The target was a DUF86 domain-containing protein from Bacteroidota.

Target sequence: MSKSHIVYLQHILQECCYVTSVVTDSLPMYQFLSDETLKRAVTRSLEIIGEATKKIPADVKYEWNDISWKQMAGMRDKLIHDYMGVNYLIVWDVAKNIIPVLIPQIEAIIDKEKENRINR

Starting design, a 64-residue minibinder with two helices joined by a loop: DEVEEEIRALRREFDQLERDLQEAYESGEYKGPQGDNSNPELERRLRRLLRAYFRALRRRARQR

Backbone model:
């Protein structure tokens, strides 16, 4: 039995919601960067998002091309190869500026794909 | 004390850098560290601040 790509979209959404729940609008940059547990937790969520993105079918990505799927899928590589401080700058940047915008986009994809499965 | 004052000053500099990054995002001049037209001066500022901040935190830890 093959996995539904909706499951990978749901995993992405779950991780995005976790990230916004811990990296709030009021969290200052220095507080994030000095919290070793939080930095590692958010980094792990971004890695999970990147790996799950690689599992999304190309036709879904083509239909929803206003999302930077390539950047999402490459996130793990970017986090690994940068200098120590730059890695966490990327994590902060993604968590604050990208993830909140991504949430409603992923929700819309999931809703559309669920309707497609029901149309019989 | 002197280390705590340094830490507070660095925190204020981080707050200003965060505002500058947000303004650059809103203007379209900065697309994040993974963008092809990133802002290397803002990134250099952040790296300098990070090094100074962690150095100050380590100094505070050694004082006790």
């Amino acid at each position: 039995m093959s996995k539904s790509h909706i499951v990978y979209l749901q995993h992405i959404l779950q991780e995005c919601c976790y990230v916004t729940s811990v990296v709030t609008d009021s969290l200052p940059m220095y507080q994030f960067l000095s919290d070793e547990t939080l930095k590692r937790a958010v980094t792990r969520s971004l890695e999970i998002i990147g790996e799950a993105t690689k599992k999304i079918p190309a036709d879904v990505k083509y239909e929803w091309n206003d999302i930077s799927w390539k950047q999402m899928a490459g996130m793990r590589d970017k986090l690994i190869h940068d200098y120590m401080g730059v890695n966490y700058l990327i994590v902060w940047d993604v968590a604050k500026n990208i993830i909140p915008v991504l949430i409603p986009q992923i929700e819309a994809i999931i809703d559309k794909e669920k309707e497609n499965r029901i149309n019989r | 004390d002197e280390v705590e004052e340094e830490i507070r000053a660095l925190r204020r500099e981080f707050d200003q850098l965060e505002r500058d990054l947000q303004e650059a995002y809103e203007s379209g001049e900065y697309k994040g560290p993974q963008g092809d037209n990133s802002n290397p001066e803002l990134e250099r500022r952040l790296r300098r601040l990070l090094r100074a901040y962690f150095r100050a935190l380590r100094r505070r830890a050694r004082q006790r």

The site on the target was largely helical. It offered nonpolar and aromatic side chains, including M29, Y30, L33, M75, L89, I90, W92, V94 and I98, among polar ones such as S34, K78, D93 and N97, with H81 and N87 in loops. Binding was never measured, and every structure and outcome described here was a computed prediction.

## Mutant 1: Y53F

In the starting design, Y53 on the binder's second helix lay against target Y30. The predicted effect of Y53F was a decrease in binding. The mutant could not be placed reliably on the target, which suggested a role for the hydroxyl, the only group removed.

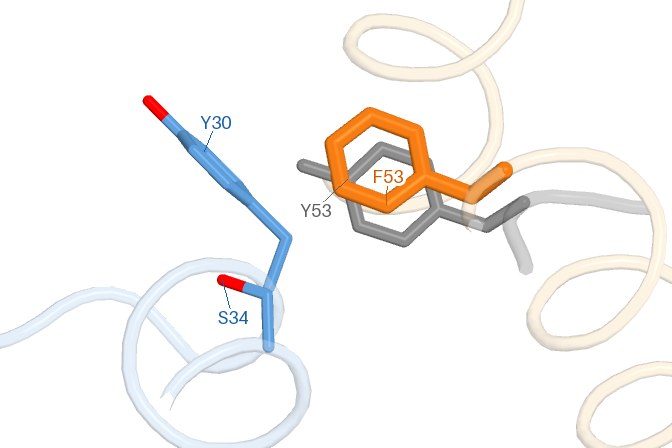
Y53F beside target Y30 and S34, with the old side chain gray, the new one orange and target residues blue. Throughout, dashed lines are the polar contacts of just the one model drawn; the text counts only contacts that most of the models share.

## Mutant 2: R11D and E43P

Binder R11, on the first helix, rested on target Y30, while E43, on the second, grazed target L89. Together, R11D and E43P were expected to compromise binding. No dependable pose emerged. Either the charge reversal or a proline within a helix could have been responsible.

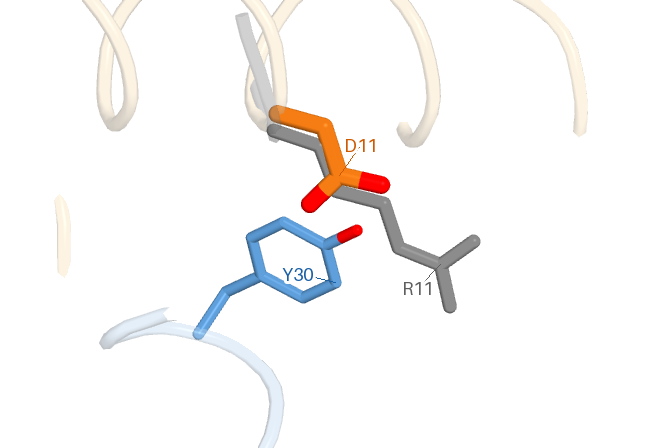
R11D near target Y30, with the mutant laid onto the earlier design's pose.

## Mutant 3: R11M and Q34D

Methionine replaced the same arginine beside target Y30, and aspartate replaced Q34, a loop residue touching target K78. Upon these substitutions, the complex was predicted to form less readily. Its geometry was uncertain, and the two effects could not be separated.

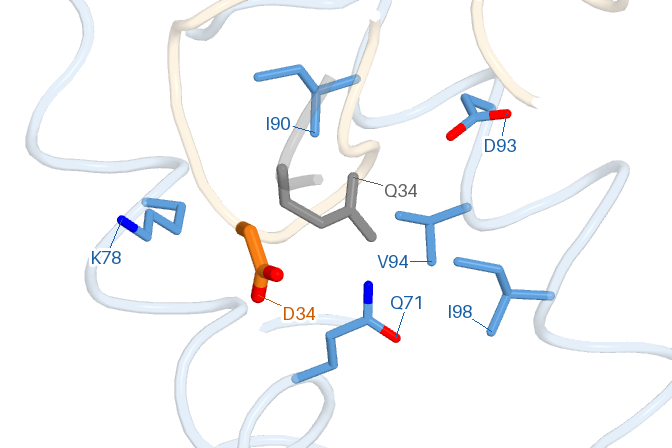
Q34D with target Q71, K78, I90, D93, V94 and I98.

## Mutant 4: Y25I

Y25, on the binder's first helix, leaned on target N97. With isoleucine there, modelled engagement was greatly enhanced, and this mutant became the working design.

The binder shifted, setting I25 against target D93. Binder E18 traded its hydrogen bond to the backbone of target M29 for one to W92. Binder Y30 and N37 took over the contacts with target I90 and K78 from P33 and Q34. The smaller side chain probably allowed a better overall seating.

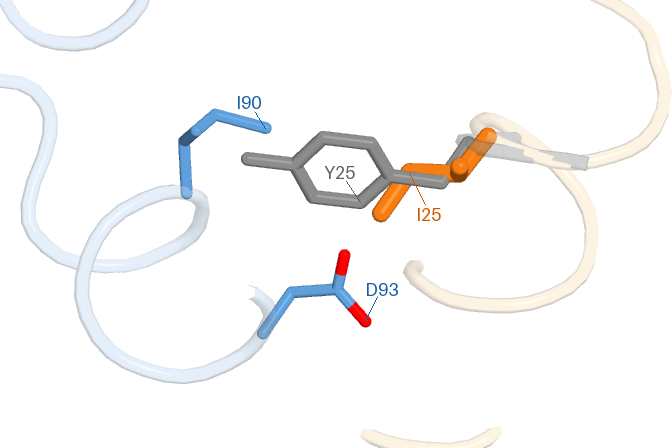
Y25I with target I90 and D93, the old binder laid onto the new pose.

## Mutant 5: L50F

Binder L50, on the second helix, sat against target L33 and S34. The computed change for L50F was a large decrease in binding. No convincing pose remained, perhaps because the rigid ring was too bulky for a space that suited leucine.

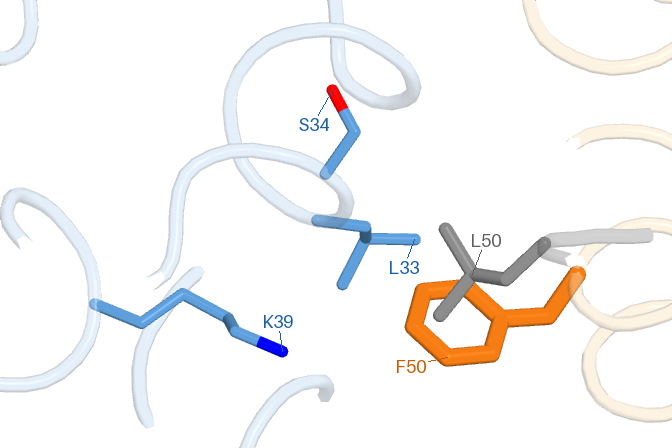
L50F with target L33, S34 and K39.

## Mutant 6: F54L

One turn along, binder F54 contacted target S34. Substituting leucine was predicted to compromise binding. L54 still reached S34, but the pose moved. The contacts gained by binder E18, Y30 and N37 in mutant 4 disappeared, and a new hydrogen bond from the Q34 backbone to target K78 apparently did not compensate.

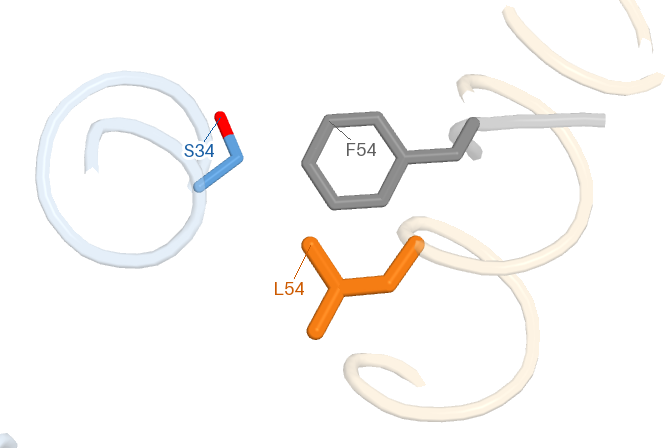
F54L beside target S34.

## Mutant 7: R11E

In the working design, R11 still lay on target Y30. Upon R11E, the modelled complex formed far less readily and had no trustworthy pose. Arginine can lay its positive charge against an aromatic ring, an interaction that glutamate would presumably have forfeited.

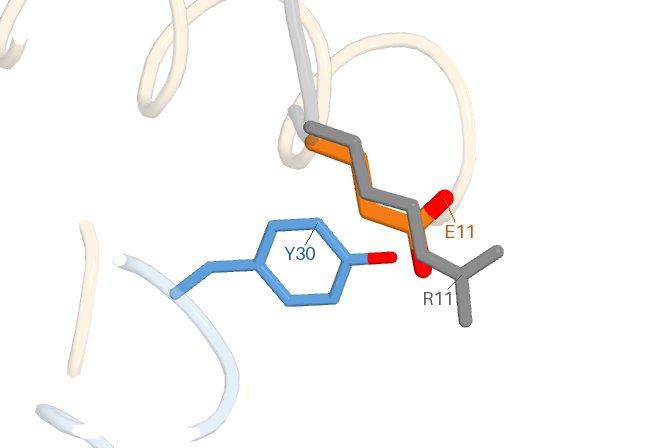
R11E beside target Y30.

## Mutant 8: R11D

Aspartate, this time alone, replaced the arginine that met target Y30. Predicted engagement was severely impaired, and the binder's position was unresolved. Two acids of different lengths had now fared alike, pointing to charge more than reach.

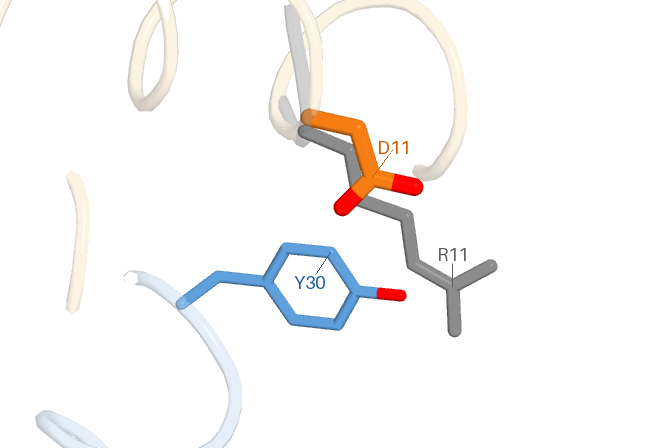
R11D and target Y30, with the mutant superimposed on the earlier design's pose.

## Mutant 9: E43V

In the working design, E43 formed hydrogen bonds with target H81 and N87. For E43V, the prediction was a steep decrease in binding, with no reliable pose. Valine's side chain could make neither bond and is less suited to a helix, and both may have mattered.

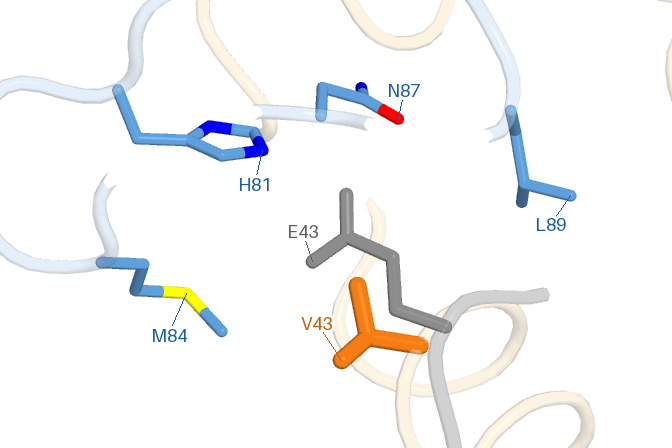
E43V with target H81, M84, N87 and L89, the mutant laid onto the earlier design's pose.

## Mutant 10: P33F and F54L

Binder P33, in the loop, had no consistent contact with the target, while F54 touched target S34. Making P33F and F54L together was predicted to improve binding, and both entered the working design.

F33 settled among target Q71, M75, K78, V94 and I98, and its backbone hydrogen-bonded to K78 and D93. L54 stayed on S34. Binder F14 and L17 gained contact with target M29, and E18 returned from W92 to the M29 backbone, while binder Y30 and N37 released I90 and K78. Since F54L alone had been unfavorable, the gain most likely came from burying the new ring in a largely nonpolar patch.

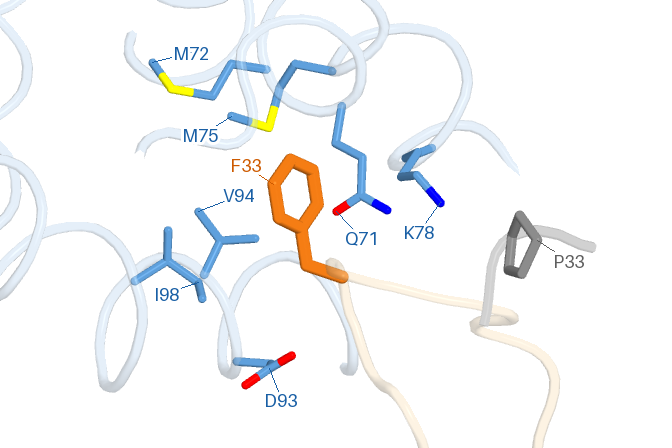
P33F with target Q71, M72, M75, K78, D93, V94 and I98, the old binder laid onto the new pose.

## Mutant 11: Y53F

Binder Y53 now touched both Y30 and S34 of the target. Upon Y53F, the complex was predicted to form much less readily. F53 kept both contacts, and binder Q34 even gained a hydrogen bond to target S68, so the contacts did not explain the loss.

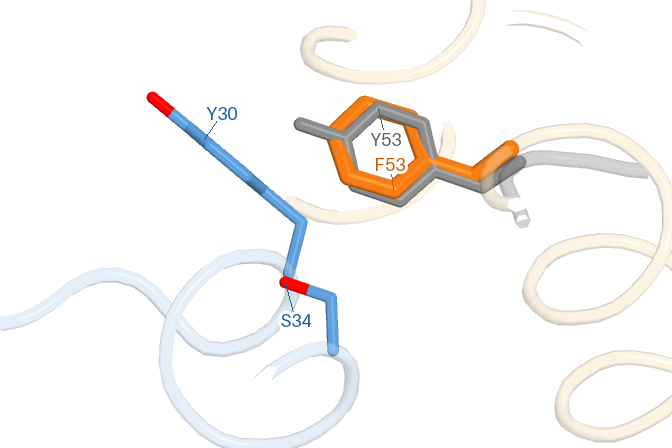
Y53F with target Y30 and S34.

## Mutant 12: L46E

L46, on the binder's second helix, lay against target L33 and L89. With glutamate there, computed engagement was enhanced, and the substitution was carried forward.

E46 retained both neighbors, presumably through its methylene groups. Binder Y30 gained a hydrogen bond to target N87 and contact with I90, and L50 met target S34. The hydrogen bonds from E18 to target M29 and from the F33 backbone to target K78 and D93 were lost. The benefit may have come from this rearrangement, as the new carboxylate had no evident partner.

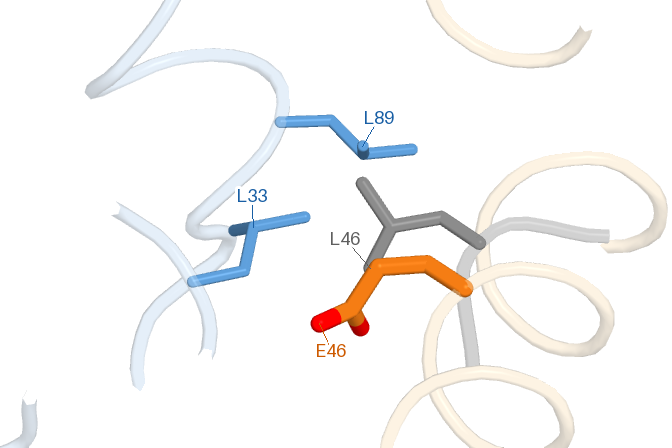
L46E with target L33 and L89.

## Mutant 13: Y53Q

Glutamine replaced binder Y53, which still rested on target Y30 and S34. The predicted change was a large decrease in binding, and no pose could be assigned with confidence. Taken with Y53F, this implied that neither a polar group nor a ring alone could stand in for tyrosine.

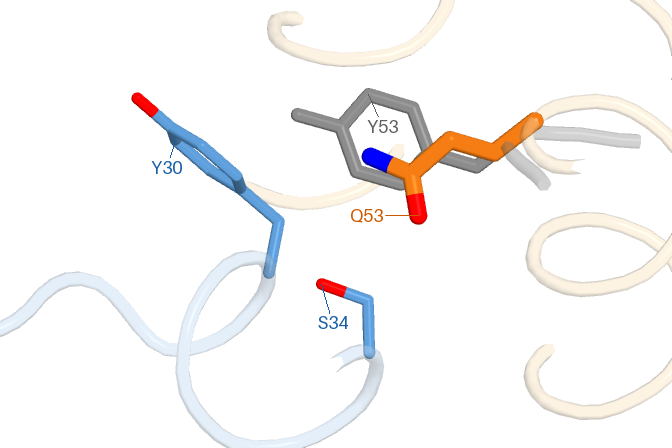
Y53Q with target Y30 and S34.

## Mutant 14: D15T

D15, on the binder's first helix, only brushed target Y30. D15T was expected to leave binding essentially untouched, and it was not kept. T15 made no persistent contact, consistent with a position at the margin of the interface.

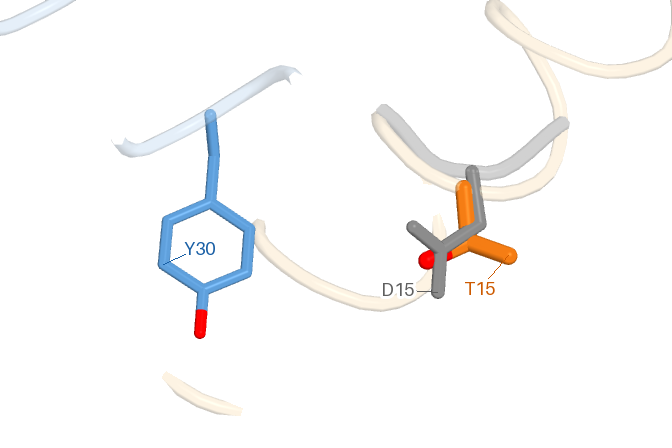
D15T near target Y30.

## Mutant 15: Q34L

Binder Q34 skimmed target S68, Q71 and I98. Upon Q34L, the modelled complex formed about as readily, and the working design was unchanged. L34 made only glancing contact with target S68, Q71 and K78, probably burying too little surface to matter.

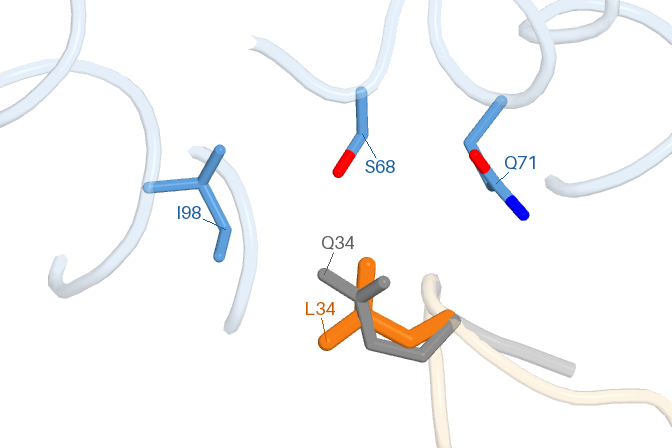
Q34L with target S68, Q71 and I98.

## Mutant 16: G32I

G32, in the binder's loop, lay just within reach of target K78 and I90. With isoleucine there, predicted engagement was roughly preserved, and the substitution was not adopted. I32 pressed against I90, but binder F33 lost target M72 and E43 lost its hydrogen bond to target H81, changes that may have offset the new contact.

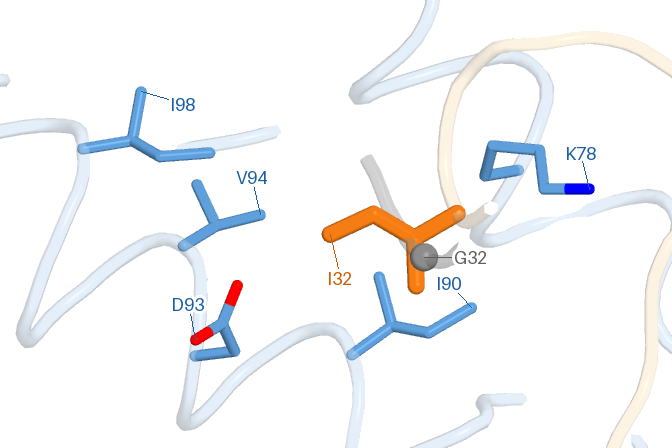
G32I with target K78, I90, D93, V94 and I98.

## The final design and the target's preferences

The best design was mutant 12, which carried Y25I, P33F, L46E and F54L. It was predicted to bind far better than the starting design, through a confidently modelled interface.

Final sequence: DEVEEEIRALRREFDQLERDLQEAIESGEYKGFQGDNSNPELERRERRLLRAYLRALRRRARQR

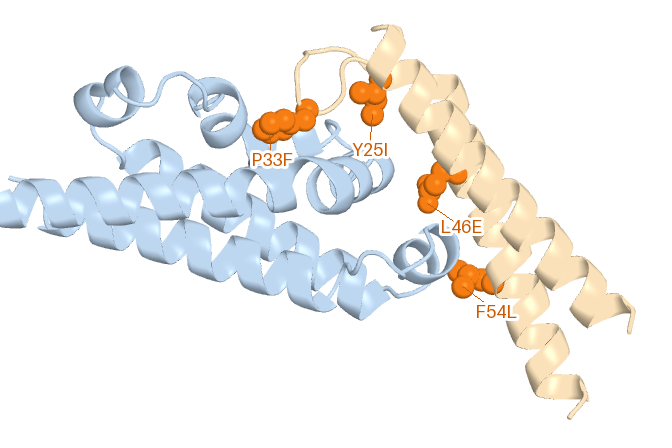
The final complex, with the target pale blue, the binder pale orange and side chains that differ from the start as orange spheres.

Around target Y30, L33 and S34, the predictions favored a binder with arginine at 11, leucine at 50 and tyrosine at 53. They also favored isoleucine over tyrosine at 25, against target D93, and phenylalanine at 33, in the patch lined by target M72, M75, V94 and I98. Glutamate suited position 43, where it hydrogen-bonded to target H81 and N87, and was preferred to leucine at 46 for less certain reasons. Binder F14, L17, E18, L21, Q22, Y30 and G35 also contacted the target but were never varied.

The substitutions at 15 and 32, and leucine at 34, made little predicted difference, while leucine at 54 was retained only in company with F33. The predictions argued against an acid at 11, valine at 43, phenylalanine at 50, and the loss of either the ring or the hydroxyl at 53.